Target, a Cucurbita protein annotated as DNA-directed RNA polymerases II and V subunit 8A-like: MVELLFDDIFKIERLNPDGKKFDKVTRIEAKSEKFDMFMHLDINTEIYNLKEGEKFSMALAPTLNLDGTPDTGYFLQGNRKSLADRYEYVMHGKLFRISESSGHGGKAEIDASFGGLLMMLKGDPSHCSKFELDQRLFLLIRKV

Starting nanobody (VHH), numbered sequentially rather than by an antibody scheme: EVQLVESGGGLVQAGGSLRLSCVASGITVGYFIFAWYRQPPGNERDWVATILKRRTAYADSVKGRFTVSRDNAKNTLYLQMNSLEPEDTATYYCWDLTHEIWGQGTLVTVSS

Folding the sequences together gives this model.
């Protein structure tokens, strides 16, 4: 089984108001249940409808291969089982910033871009130790 | 490397039908968000349809006439266009949202 970079259940606390019917992106503000992480996440809400108060499971993974082998970028064999089969919404992107604040109660902040859709994940550094700058990753969501 | 190649465009009379194809390499079409856009001559690209797994969404101007689908075995997206109107004349593009990759486009001309 692939080792996930992160896995938690988030509760949506706020949504930006939807724009015109051609504005397909909404920023979600959410808190996670297990690790008490704070997150901002841009998603395509025209195709994947989320509402305030809903909960979703989110995983971050370095590969979609269930055996944990590296993703080679070739997806020509469509009958192979994939981590993506277990989720409803999948994005592929790049982690572009890791930062930490010093002092008491220091927090780590992880920023990633999925084709211009941004994720900011913030919380206790102990839950962010698996992330590496510039790594490619998949963001996977399903409702719970 | 992700690449998208559109095909199937051409000249068709109003009321006719056409199916566009977008063949992907380097990414599996069944898992990620893909969209069709179109660019009428001298205008900006307009959103047409989006697909994510079993979910689809359409612009109002094409609802009921256009259907987006995929064939995972061929790693190909389709846009079935029925009841075509001259206003549907445009270059049609396949778009991979998460990699920000466009195809080269395929021209559709609808004559009266």
């Amino acid at each position: 089984m692939v080792e996930l970079l992160f896995d938690d259940i988030f509760k949506i606390e706020r949504l930006n108001p939807d724009g015109k019917k051609f504005d397909k992106v909404t920023r979600i503000e959410a808190k996670s249940e297990k690790f008490d992480m704070f997150m901002h996440l841009d998603i395509n809400t025209e195709i994947y409808n989320l509402k305030e108060g809903e909960k979703f499971s989110m995983a971050l993974a370095p590969t979609l291969n269930l055996d944990g082998t590296p993703d080679t970028g070739y997806f020509l064999q469509g009958n192979r089982k994939s981590l993506a089969d277990r989720y409803e919404y999948v994005m592929h992107g790049k982690l572009f910033r890791i930062s930490e604040s010093s002092g008491h109660g220091g927090k780590a902040e992880i920023d990633a871009s999925f084709g211009g859709l941004l994720m900011m994940l913030k919380g206790d550094p102990s839950h962010c130790s698996k992330f590496e700058l510039d790594q490619r990753l998949f963001l996977l969501i399903r409702k719970v | 490397e992700v690449q998208l190649v559109e095909s199937g465009g051409g000249l068709v009379q109003a009321g006719g039908s056409l199916r566009l194809s977008c063949v992907a390499s380097g990414i599996t079409v069944g898992y990620f968000i893909f969209a069709w856009y179109r660019q009428p001559p001298g205008n900006e690209r307009d959103w047409v349809a989006t697909i994510l797994k079993r979910r689809t969404a359409y612009a109002d101007s094409v609802k009921g006439r256009f259907t987006v689908s995929r064939d995972n075995a061929k790693n190909t997206l389709y846009l079935q266009m029925n009841s075509l109107e001259p206003e549907d004349t445009a270059t049609y593009y396949c778009w991979d949202l998460t990699h920000e990759i466009w195809g080269q486009g395929t021209l559709v001309t609808v004559s009266s």

Nothing was measured; all structures and outcomes here were computed predictions.

The site spanned target strand residues Tyr89 to His92, a helix around Ala84 and neighboring loops. In the binder's CDR1, Phe32 lay against target Val90, Met91 and Phe138, and Ile33 against Tyr89. CDR2 covered target Ile47 and reached the backbone of Ala84 and Tyr87, while CDR3 met target His92, Gly115 and Leu117. Each candidate was compared with the parent sequence, the best design at that point.

## Candidate 1

Predicted binding under Ile27Gly/Lys53Tyr was greatly impaired. In the parent sequence, CDR1 Ile27 grazed target Gly73 and Phe75, and CDR2 Lys53 hydrogen-bonded to the target backbone at Ala84 and Tyr87. The variant could not be placed reliably. Losing an amine suited to backbone carbonyls may have mattered, but glycine could also have loosened CDR1.

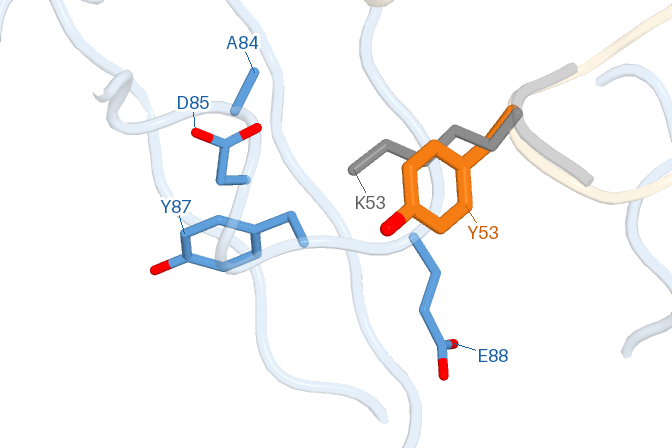
Lys53Tyr laid onto the parent pose near target Ala84 and Tyr87, with the old side chain gray, the new one orange and target residues blue. Here and below, any dashes link polar atoms that lie close in one sampled model; the description keeps to bonds found in a majority of the models.

## Candidate 2

With Leu97Ser/Thr98Ser, binding rose sharply, per model. In CDR3, Leu97 had rested on target Leu117, whereas Ser97 only brushed Phe114 and Gly115. Binder Ser98 lost threonine's contact with target Met91, kept the His92 packing and the backbone bond to Gly115, and added a hydrogen bond to the His92 backbone. Binder Thr28 let go of target Phe75. The new bond may have outweighed these losses, though neither substitution was tested alone. Both were carried forward.

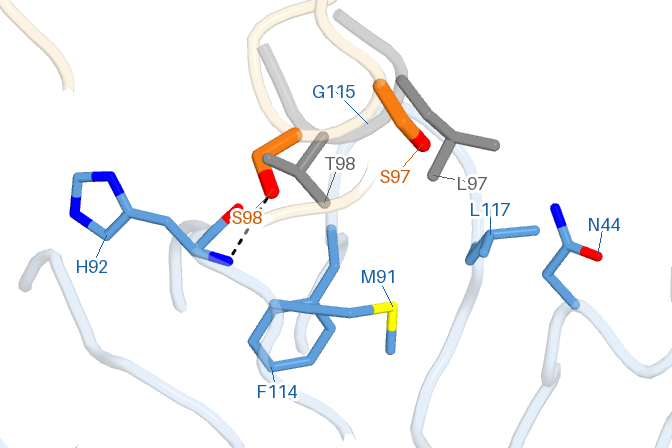
Leu97Ser/Thr98Ser beside target His92, Phe114, Gly115 and Leu117.

## Candidate 3

Following Leu52Gln, the modelled complex was about equally stable. CDR2 Leu52 had touched target Ile47 and Tyr89; glutamine kept Tyr89 and hydrogen-bonded to the Val90 backbone. Binder Arg55 gained bonds to the target backbone, while binder Phe32 lost target Met91. Polar gains seemingly offset lost packing, and the parent sequence was retained.

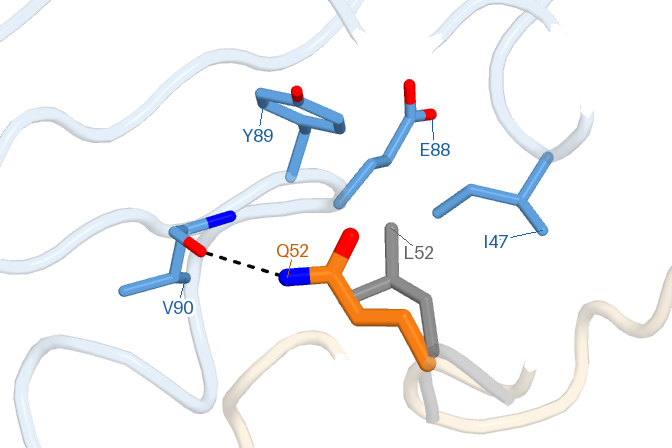
Leu52Gln beside target Ile47, Tyr89 and Val90.

## Candidate 4

Predicted binding after Thr50Asn was much weaker. Both side chains at this CDR2 position lay against target Ile47, so the contacts did not explain the drop. A polar amide may suit that hydrocarbon neighbor less well than threonine's methyl group.

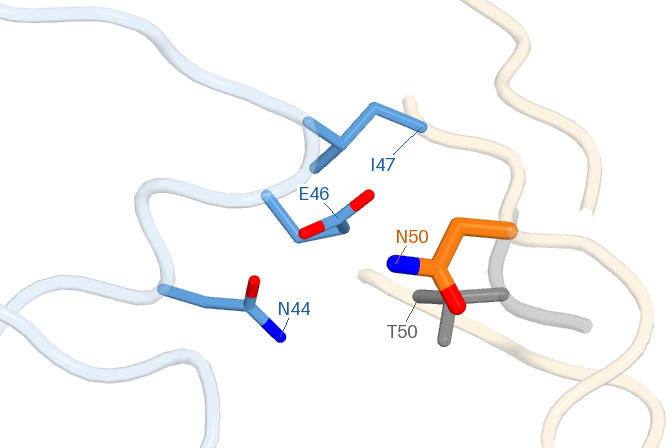
Thr50Asn near target Asn44, Glu46 and Ile47.

## Candidate 5

Computed binding under Leu52Ile was severely impaired. Isoleucine met target Ile47 and Tyr89 as leucine had, leaving no visible cause. Since glutamine was tolerated here, branching next to the CDR2 backbone may have been the difficulty.

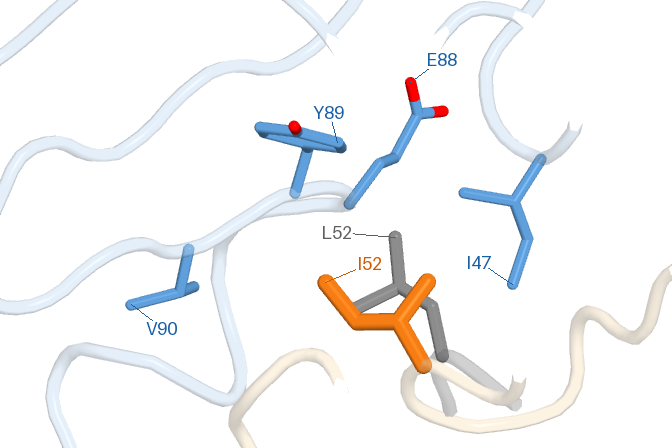
Leu52Ile with target Ile47 and Tyr89.

## Candidate 6

With Ser97Asn/Glu100Gln, binding dropped, per model. In CDR3, Asn97 traded serine's light contacts with target Phe114 and Gly115 for hydrogen bonds to Asn44 and Tyr89 and packing against Ile47. Binder Gln100 kept target Gly115 and added Leu117. However, the pose shifted, separating binder Tyr31, Phe32 and Trp47 from target Ala84, Met91 and Lys24, respectively. The new bonds perhaps came at the expense of the wider fit.

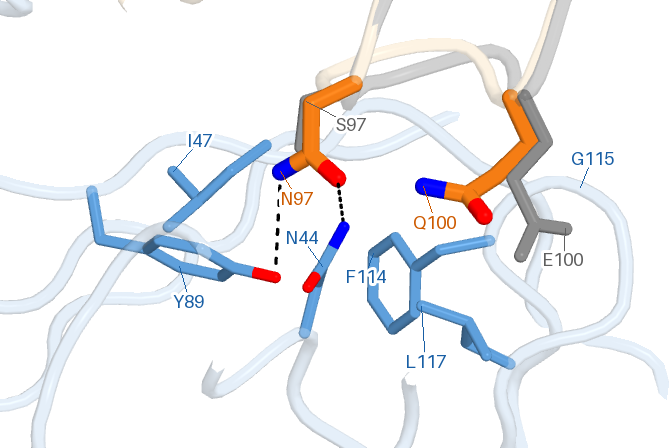
Ser97Asn/Glu100Gln near target Asn44, Tyr89, Gly115 and Leu117, with the old binder laid onto the new pose.

## Candidate 7

Following Ser98Asn, the complex was predicted to be less stable. Asparagine preserved serine's contacts with target His92 and Gly115, but its CDR3 neighbor His99 lost both its hydrogen bond and its packing with target His92. The larger side chain may have crowded that pairing.

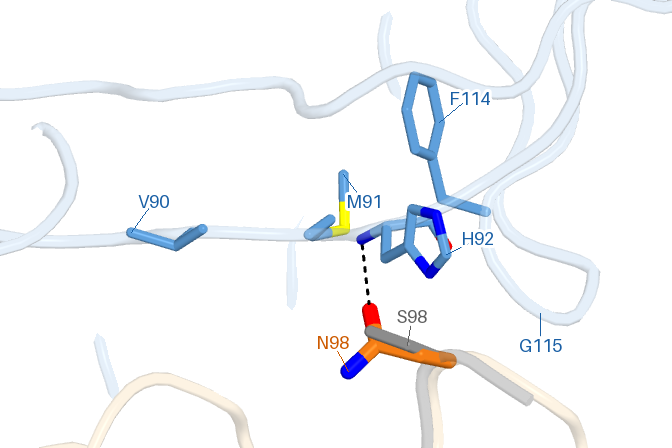
Ser98Asn beside target His92 and Gly115.

## Candidate 8

Expected binding after Lys53Leu/Arg55Lys was far weaker. In CDR2, Lys53 had bonded to the target backbone at Ala84 and Tyr87, and Arg55 had lain along target Ile47 and Tyr48. No dependable pose emerged. Leucine's side chain cannot donate hydrogen bonds, a plausible cause, although the loss of arginine may have contributed.

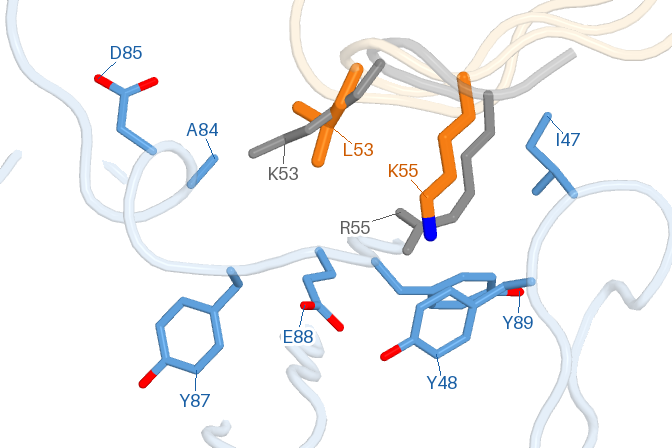
Lys53Leu/Arg55Lys with target Ile47, Tyr48, Ala84 and Tyr87.

## Candidate 9

Modelled binding under Ile33Ala/Thr50Ser was heavily impaired. CDR1 Ile33 had packed against target Asn44 and Tyr89, whereas alanine merely skimmed Ile47. CDR2 Ser50 still contacted target Ile47, as threonine had. Both substitutions removed carbon, probably leaving this hydrophobic patch less well covered.

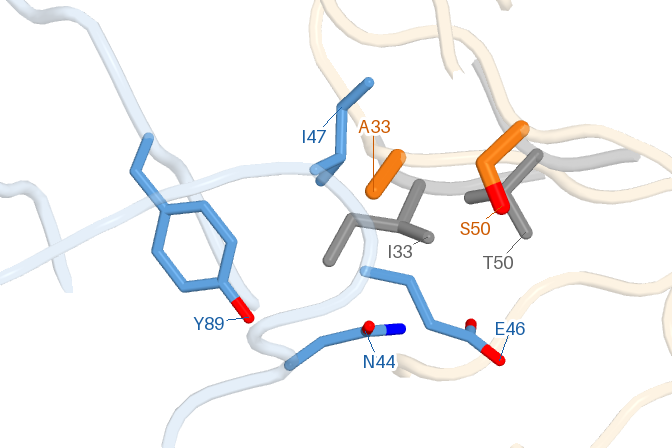
Ile33Ala/Thr50Ser near target Asn44, Ile47 and Tyr89.

## Candidate 10

With Ser98Ala, binding fell steeply, per model. This CDR3 residue lost its hydrogen bonds to the target backbone at His92 and Gly115, retaining only a faint touch on His92. The hydroxyl may have both made one bond and positioned the loop for the other. Gains elsewhere, including binder Phe32 against target Phe75, did not appear to compensate.

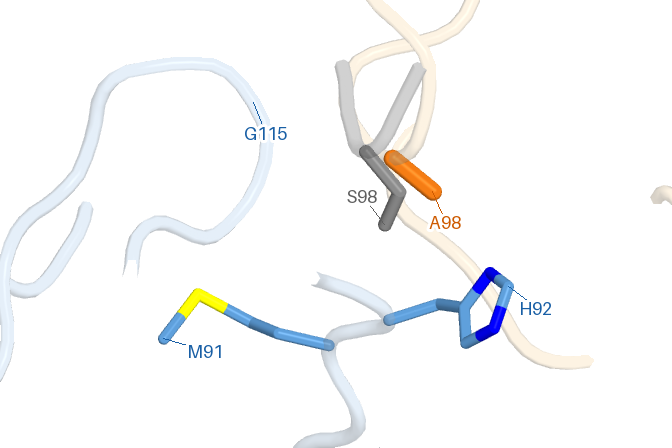
Ser98Ala beside target Met91, His92 and Gly115.

## Candidate 11

Following Lys53Ser/Thr56Ile, the predicted complex was much less stable, and its arrangement was uncertain. In CDR2, Thr56 had only grazed target Ile47, while serine was probably too short to reproduce lysine's bonds to target Ala84 and Tyr87. Every candidate lacking binder Lys53 had lost a reliable pose, although each also carried a second substitution.

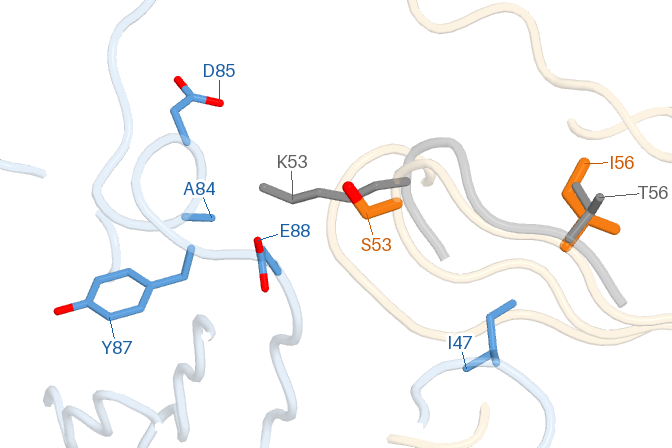
Lys53Ser/Thr56Ile with target Ile47, Ala84 and Tyr87.

## Candidate 12

Predicted binding after Gly26Met/Thr28Ser was stronger. In CDR1, Gly26 had brushed target Gly73 and Tyr74, and methionine extended that light contact to Thr72. Binder Thr28 had no steady partner in the parent sequence, whereas Ser28 hydrogen-bonded to target Gln77. Binder Ala57 also met target Glu46. Better engagement of this target loop may have helped, but the two effects could not be separated. Both substitutions were carried forward.

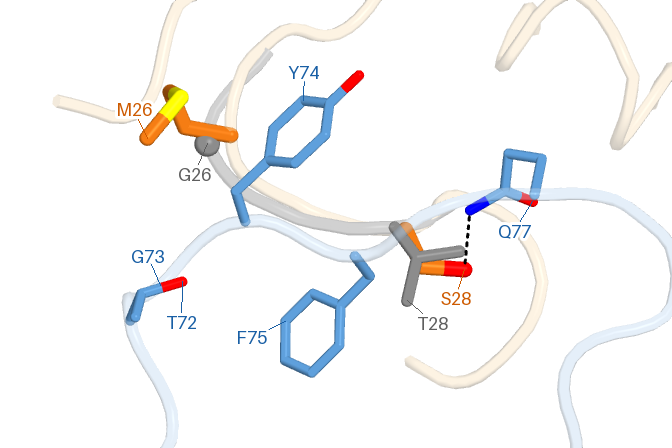
Gly26Met/Thr28Ser along target Thr72, Gly73, Tyr74 and Gln77.

## Candidate 13

Computed binding under Leu52Met/Glu100Gln was impaired. In CDR2, methionine gave up leucine's packing with target Tyr89 and scarcely reached Ile47. CDR3 Gln100 added target Leu117 to its Gly115 contact. The binder shifted, its Tyr31 exchanging target Ala84 and Asp85 for the Arg80 backbone, and its Phe32 exchanging Met91 for Leu64. Both candidates containing Glu100Gln had moved, suggesting, without isolating, a role for glutamate in holding the pose.

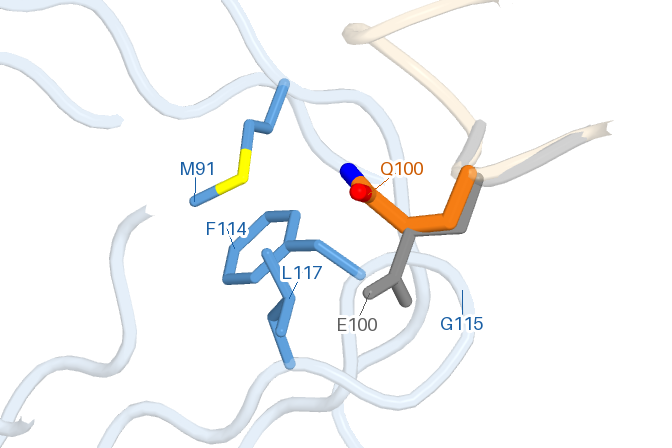
Glu100Gln near target Gly115 and Leu117, with the old binder laid onto the new pose.

## Candidate 14

With Ser98Pro, binding dropped sharply, per model. Proline still lay against target His92 but lost the bonds to the His92 and Gly115 backbones. It has neither a hydroxyl nor a backbone NH, which likely explained the loss, and its ring may also have distorted CDR3.

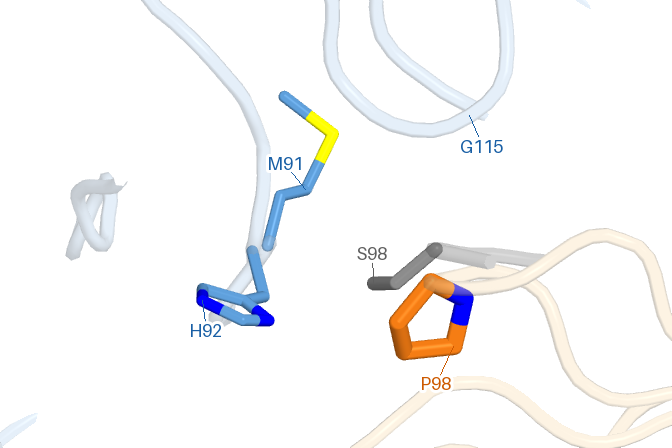
Ser98Pro with target Met91, His92 and Gly115.

## Candidate 15

Following Ser97Gln, the modelled complex was more stable. Where CDR3 Ser97 had only skimmed target Phe114 and Gly115, glutamine hydrogen-bonded to the Phe114 backbone and packed against Leu117. Binder His99 also gained target Tyr74. Glutamine's length apparently recovered the original leucine's contact while its amide added a bond. The substitution was kept.

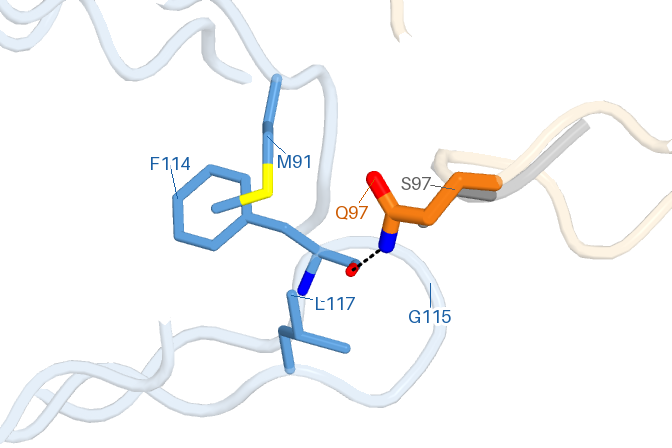
Ser97Gln beside target Phe114, Gly115 and Leu117.

## Final sequence and site preferences

The best design carried Gly26Met/Thr28Ser/Leu97Gln/Thr98Ser and was predicted to bind far better than the start. Its interface was modelled with confidence, although the bond from binder Ser28 to target Gln77 was no longer among the main contacts.

Final nanobody: EVQLVESGGGLVQAGGSLRLSCVASMISVGYFIFAWYRQPPGNERDWVATILKRRTAYADSVKGRFTVSRDNAKNTLYLQMNSLEPEDTATYYCWDQSHEIWGQGTLVTVSS

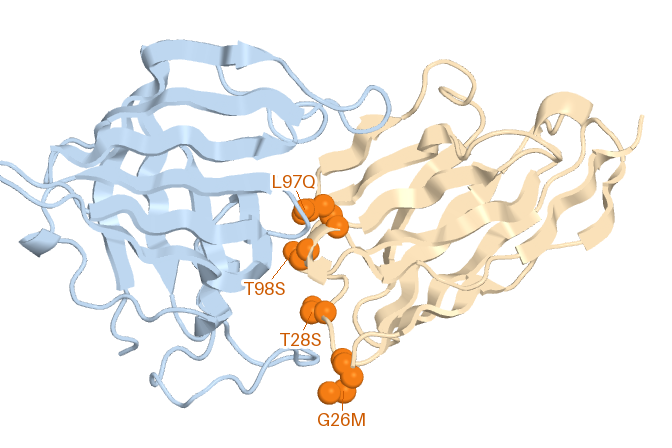
The whole final complex, with the target pale blue, the binder pale orange and side chains that differ from the start as orange spheres.

The predictions favored a binder that hydrogen-bonded to exposed target backbone around a hydrophobic center. In CDR3, that meant a long amide at 97 reaching target Phe114 and Leu117, and a small hydroxyl at 98 bonding to target His92 while leaving room for binder His99. In CDR2, it appeared to mean a long, charged donor, Lys53, facing target Ala84 and Tyr87.

For packing, the favored designs kept binder Phe32 over target Val90, Met91 and Phe138, binder Tyr31 at the helix, and binder Ile33, Thr50, Leu52 and Arg55 around target Ile47 and Tyr89. Glutamine was tolerated at binder position 52, and Met26 with Ser28 helped as a pair.

The predictions disfavored binder alanine, proline or asparagine at 98, asparagine at 50, isoleucine at 52, and shrinking 33 and 50 together, as well as every pair that replaced Lys53 or Glu100. Extra hydrogen bonds did not pay off when the pose shifted and established packing was lost.